Researcher: The target is the co-chaperonin GroES: MATKTNIKPLFDNVLIKPVQAEPKTTGGIYLPENVKEKPQVGEIVAVGTGVYDDKGNLIPMIVKVGQKVLYKKWGGDEYKVGHEEWKLVRQTDILAIVD

The starting nanobody, numbered sequentially, is: QVQLQESGGGLVQAGGSLRLSCAVSGSSVSNNIMGWYRQAPGKQREFVASIFRSGDIEYRDSVKGRFTISRDNAKNTVYLQMNSLKPEDTAVYYCNAIGPDDDDPNGAAIYWGQGTQVTVSS

The two are predicted to dock like this:
Amino acid sequence: MATKTNIKPLFDNVLIKPVQAEPKTTGGIYLPENVKEKPQVGEIVAVGTGVYDDKGNLIPMIVKVGQKVLYKKWGGDEYKVGHEEWKLVRQTDILAIVD
Amino acid sequence: QVQLQESGGGLVQAGGSLRLSCAVSGSSVSNNIMGWYRQAPGKQREFVASIFRSGDIEYRDSVKGRFTISRDNAKNTVYLQMNSLKPEDTAVYYCNAIGPDDDDPNGAAIYWGQGTQVTVSS
Repeated sequence: MATKTNIKPLFDNVLIKPVQAEPKTTGGIYLPENVKEKPQVGEIVAVGTGVYDDKGNLIPMIVKVGQKVLYKKWGGDEYKVGHEEWKLVRQTDILAIVD
Repeated sequence: QVQLQESGGGLVQAGGSLRLSCAVSGSSVSNNIMGWYRQAPGKQREFVASIFRSGDIEYRDSVKGRFTISRDNAKNTVYLQMNSLKPEDTAVYYCNAIGPDDDDPNGAAIYWGQGTQVTVSS
């Protein structure tokens, strides 16, 4: 029997499953490890419907479920799946579609 | 309804191999991010491997080079080949599917199987 959870982002939010590569330390002599500051890559698993402007026009989502994207690691919120944290970000926190 | 059925677990000596299978019905493996997670007693569930819709694959570092995830779209099944098993690999292994919600293709439905026990003895 499978257990099921549904999740649907609101507005211009986007749910992303991150790539699970752990950052590698260089073994630097002295400095804190900083490889985690690089933007993260992940796949979009859900998208919102968008937001409306002051005139009532829909500002559409420009990203789609299934796209691989580069996004800001430090923005948004997290959704926990196991010890893995998925990202819930605004569309504006997505920097590039990476195919 | 989507069903995930894991099989292939068991007892194996350290250094041995097992192949786990996850048979999927009610959805296509190609429409889902498919994955394996595991949970040892007294520990949190942890990521093991995923195969993304694109075919891109990710592994937990501690299993990289020893485990191989694959999928067979024609059989609608995902596999985890586990080689060079160690006692720390002992856990319940869960199949996971992340796909579109039936009622809203922009939403996500996340499915978990019941798990299959893998025990590695020294």

Modeller: Every structure and binding outcome here is computed, and none is measured.

Researcher: The binder's D101, in CDR3, only grazes target K4 and N6. Is the D101Q variant worth synthesizing for tighter binding?

Modeller: Yes, likely worth it, as predicted binding improves. Q101 rests against target N6 and hydrogen-bonds to the backbone of target I7. The longer, neutral side chain probably reaches a partner that aspartate cannot. Binder Y37, F47 and E58 also gain contacts. This variant becomes the parent sequence.

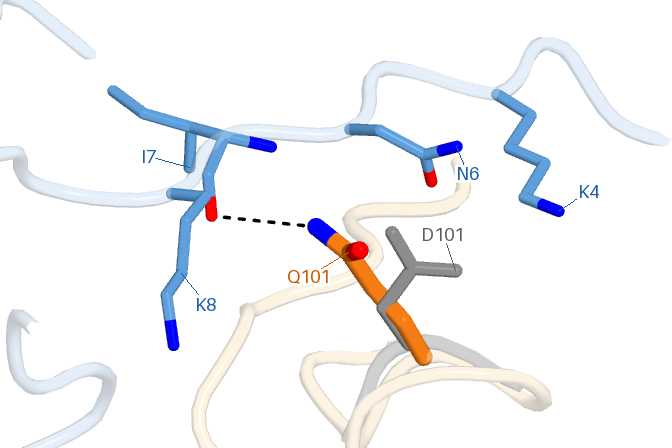
D101Q with target K4, N6, I7 and K8; in the close-ups the old side chain is gray, the new one orange and the target's residues blue. Dashes in these pictures mark polar contacts in a single prediction; the text goes by what most predictions agree on, which may be fewer bonds.

Researcher: G107 in CDR3 lies lightly against target I7, K8, V45 and A46. If we introduce G107K, should we expect improvement?

Modeller: No, expect a large decline. K107 contacts target N6 and K8, but binder Q101 trades its hydrogen bond with the I7 backbone for one with N6, and binder D104 no longer nestles against K8. A long side chain here seems to crowd its neighbors.

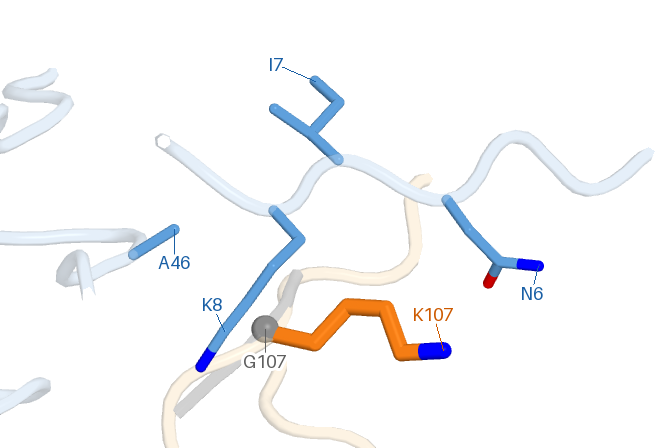
G107K with target N6, I7, K8 and A46.

Researcher: N106 in CDR3 touches target V47, and their backbones share a hydrogen bond. How does N106G stack up against the parent sequence?

Modeller: Roughly level in the predictions. G106 gives up the packing but keeps the backbone bond, suggesting that the asparagine side chain adds little. The parent stays.

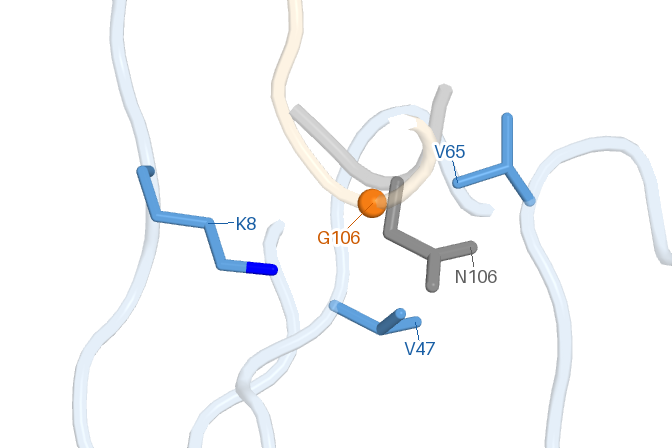
N106G with target K8, V47 and V65.

Researcher: D104 in CDR3 sits against target K8 and forms a salt bridge with it. Is D104S worth making?

Modeller: No, it is predicted to bind worse. S104 still touches K8, and binder Q101 now does too, but the salt bridge is gone. A neutral hydroxyl probably cannot replace the negative charge beside that lysine.

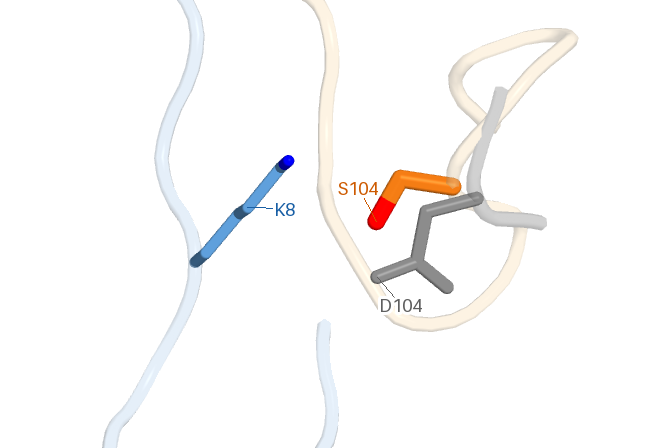
D104S with target K8.

Researcher: Returning to the binder's N106, backbone-bonded to target V47, should we expect N106Y to help?

Modeller: No, expect a decline. Y106 retains both interactions with V47 and also reaches target T49, so the contacts don't explain the drop. Since glycine is tolerated, the bulky ring may be the problem.

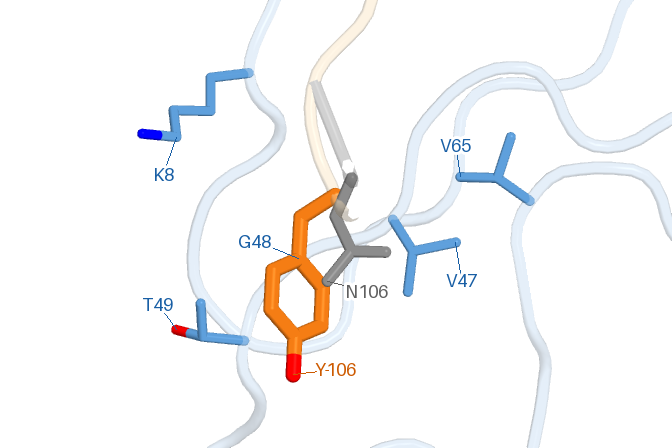
N106Y with target K8, V47, G48, T49 and V65.

Researcher: Y111 in CDR3 leans on target A2 and K4. How does Y111S compare with the parent?

Modeller: Predicted binding is about level. S111 only skims target T3 and K4. Binder W112 gains contact with T3, while binder S50 loses a hydrogen bond to target K17. The ring appears dispensable, but the edit is not kept.

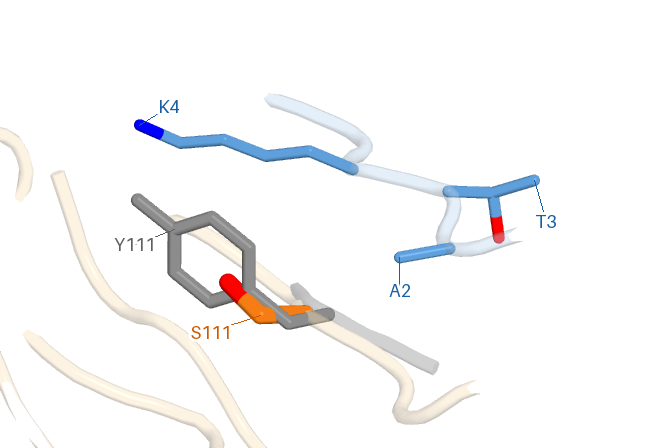
Y111S with target A2, T3 and K4.

Researcher: Y59 in CDR2 has no stable contact with the target. Is Y59G worth synthesizing?

Modeller: Probably not; modelled binding looks unchanged. G59 makes no lasting contact either. Neighboring binder E58 loses its hydrogen bond to the backbone of target A21, apparently at little cost.

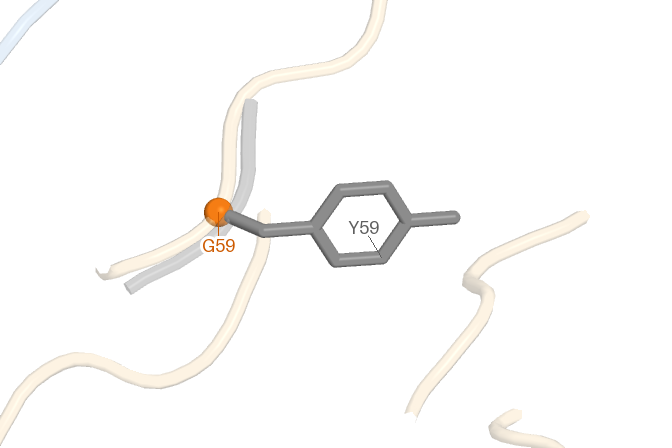
Y59G, with no target residue near enough to be drawn.

Researcher: A108 in CDR3 makes a backbone-to-backbone hydrogen bond with target I7. Would A108T improve the binder?

Modeller: No, the prediction is weaker binding. T108 keeps that bond and presses against target I7, V45 and A46. Despite the added contact, a branched, partly polar side chain may fit poorly in this snug, hydrophobic spot.

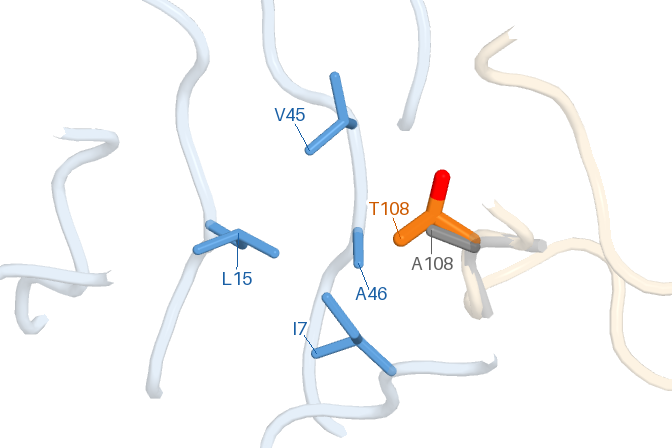
A108T with target I7, L15, V45 and A46.

Researcher: S50 in CDR2 hydrogen-bonds to target K17. Where does S50D stand against the parent?

Modeller: About even, as computed. D50 makes a salt bridge with K17, and binder I110 gains contact with target V81. However, binder Y37 and F47 lose their packing against target V81 and E84, respectively. The gains and losses may cancel, and serine stays.

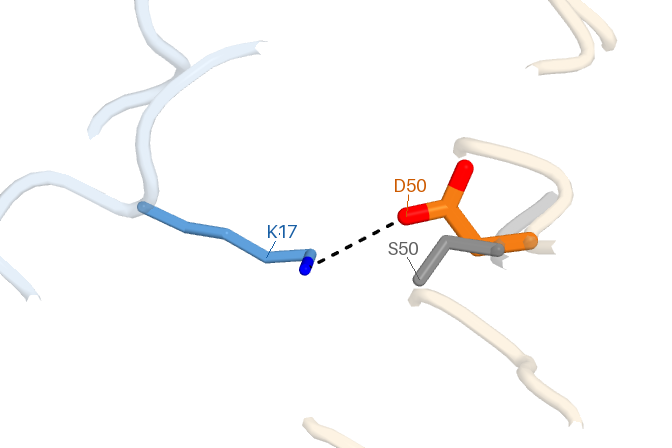
S50D with target K17.

Researcher: E58 in CDR2 touches target V19 and hydrogen-bonds to the backbone of target A21. Is E58K worth making?

Modeller: Yes, it is predicted to bind better. K58 forms a salt bridge with target E84 and a hydrogen bond to the backbone of target P18, while binder D56 takes up contact with V19. Reversing the charge probably suits the nearby acid. The parent sequence now carries D101Q/E58K.

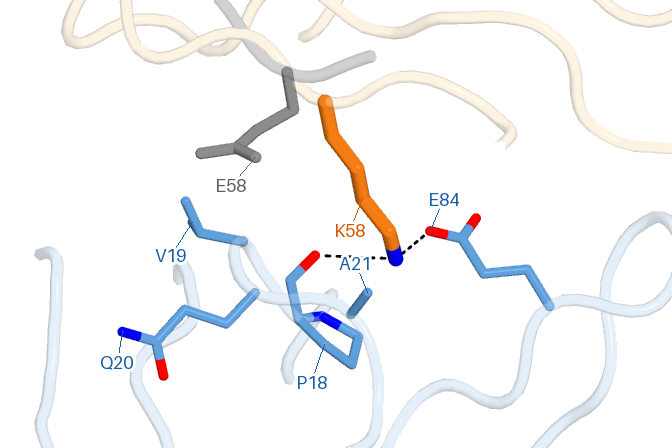
E58K with target P18, V19, Q20, A21 and E84.

Researcher: R53 in CDR2 engages target E43 through packing, a salt bridge and a hydrogen bond from its own backbone. Should we expect R53I to do better?

Modeller: No, expect a decline. I53 keeps only the backbone bond, and binder I98 loses contact with target K17. Binder S54 picks up hydrogen bonds to E43, but these apparently cannot make up for the lost charge pair and packing.

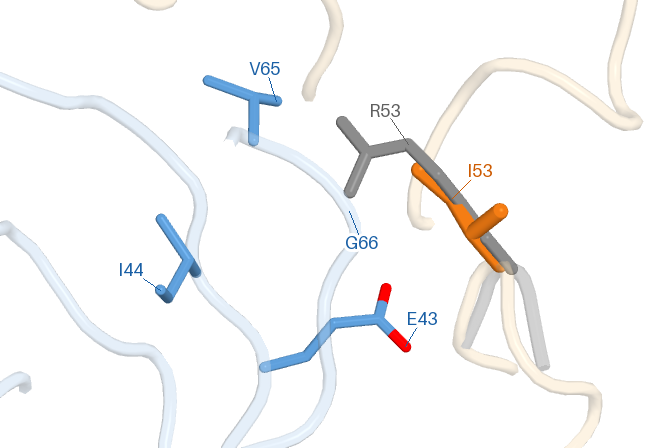
R53I with target E43, I44, V65 and G66.

Researcher: N31 in CDR1 makes no consistent target contact. How does N31G stack up?

Modeller: Roughly level in the model. G31 doesn't engage the target either, so this side chain likely matters little to binding. The parent is unchanged.

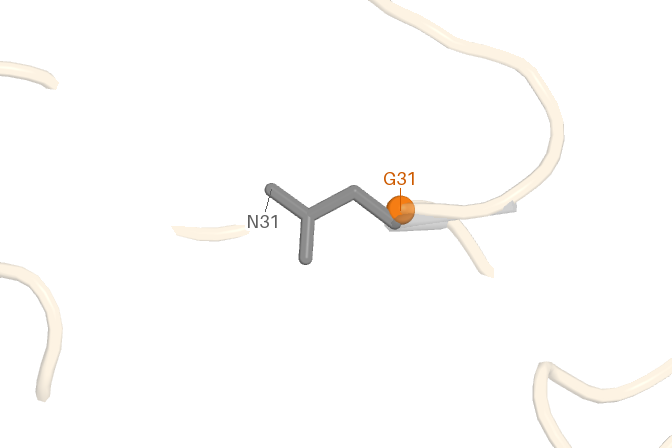
N31G, with no target residue within drawing range.

Researcher: The binder's G107 still just brushes target I7, K8, V45 and A46. Is G107L worth synthesizing?

Modeller: No, predicted binding is far worse. L107 contacts target K8, but binder Q101 loses its bond to the I7 backbone, and binder D104 its packing against K8. Leucine is uncharged yet disrupts much as lysine does, which points to size more than charge.

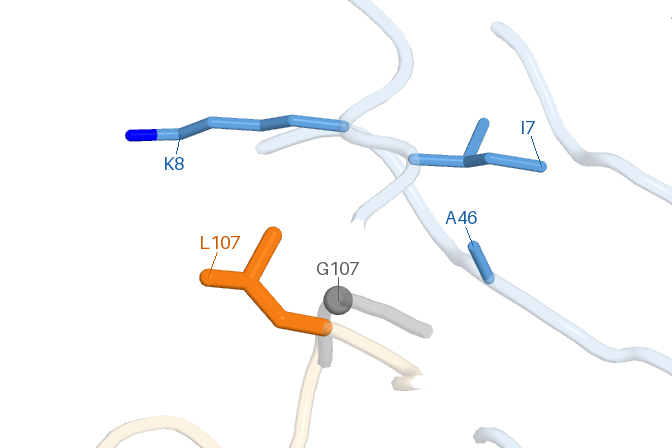
G107L with target I7, K8 and A46.

Researcher: If we put a ring at that same lightly touching glycine, with G107F, should we expect improvement?

Modeller: No, expect a decline, though a smaller one than with lysine or leucine. F107 lies against target K8 and P9, and binder D104 loses both its packing and its salt bridge with K8. Binder Q101 keeps its backbone contact, which may soften the loss. The loop seems to need glycine's smallness or its backbone freedom.

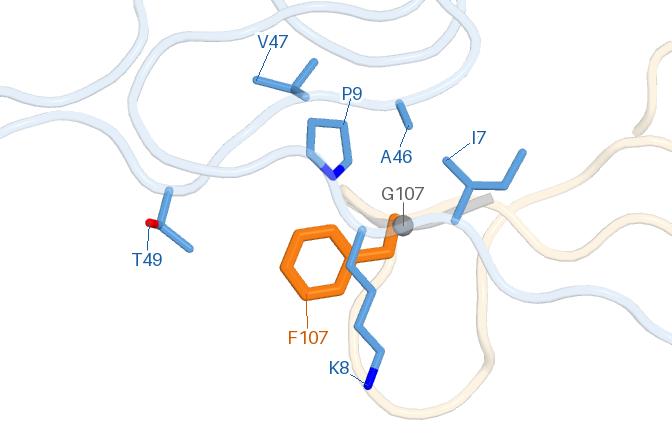
G107F with target I7, K8, P9, A46, V47 and T49.

Researcher: F52 in CDR2 covers target K17, V19 and E43. How does F52M compare with the parent?

Modeller: It falls behind in predicted binding. M52 touches the same residues, but binder S50 and I98 lose their contacts with K17, and binder K58 loses its bond to the backbone of target P18. The rigid ring probably organizes this patch better than a flexible methionine.

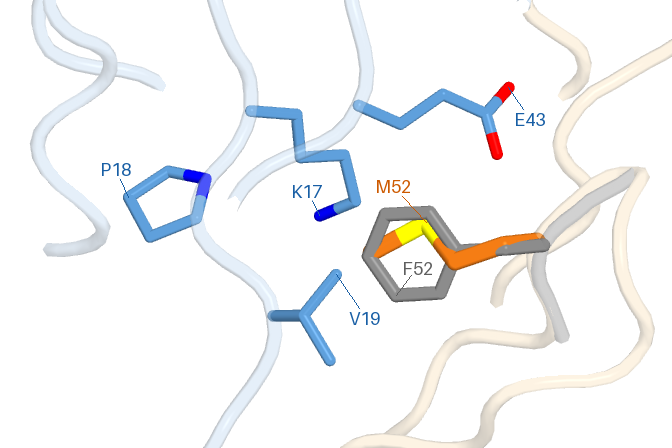
F52M with target K17, P18, V19 and E43.

Researcher: A109 in CDR3 makes only glancing contact with target K4, T5 and N6. Is A109G worth making?

Modeller: No, it is expected to bind worse. G109 still brushes T5 and N6, and binder I110 and K58 even gain contacts, so the contacts offer little explanation. Glycine may loosen the stretch between binder A108 and I110, whose backbones both pair with the target.

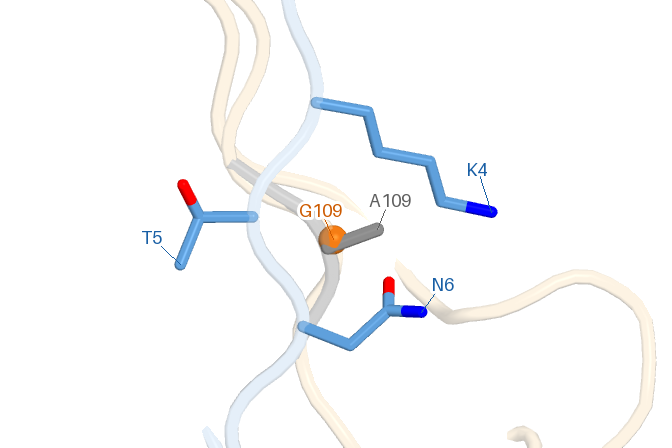
A109G with target K4, T5 and N6.

Researcher: Which design is best overall?

Modeller: The D101Q/E58K variant. It is predicted to bind far better than the starting nanobody, with moderate confidence in the modelled interface. Its sequence is: QVQLQESGGGLVQAGGSLRLSCAVSGSSVSNNIMGWYRQAPGKQREFVASIFRSGDIKYRDSVKGRFTISRDNAKNTVYLQMNSLKPEDTAVYYCNAIGPQDDDPNGAAIYWGQGTQVTVSS

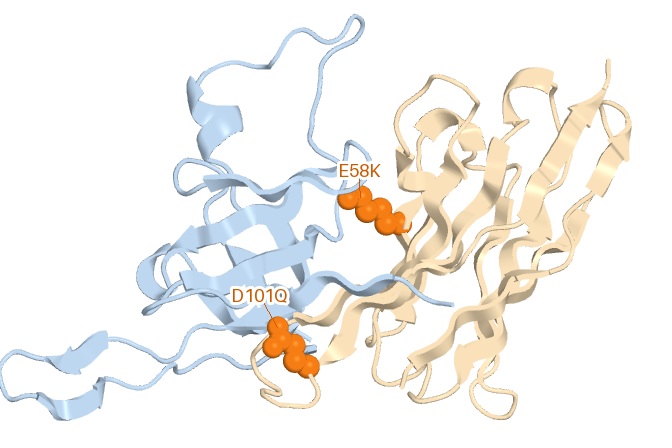
The whole final complex, with the target pale blue, the binder pale orange and the side chains changed by D101Q/E58K as orange spheres.

Researcher: What does this target want from a binder?

Modeller: The predictions favor backbone pairing along its N-terminal strand, where binder A108, I110 and W112 bond to target I7, T5 and T3. Binder N106 adds a backbone bond to target V47, and a glutamine at binder position 101 reaches the I7 backbone. This stretch does best with glycine at 107 and alanine at 108 and 109.

They also favor complementary charges: binder D104 facing target K8, R53 facing target E43, and K58 facing target E84. An aromatic ring at binder 52 suits the patch formed by target K17, V19 and E43. Binder I98 and I110 supply hydrophobic contact with target W86, although no variant tests them.

Avoid bulk at binder 106 through 108, glycine at 109, and removing the charge at 53 or 104. Binder positions 31, 59 and 111 appear tolerant of smaller residues. New contacts alone do not ensure better predicted binding, especially when they displace existing ones.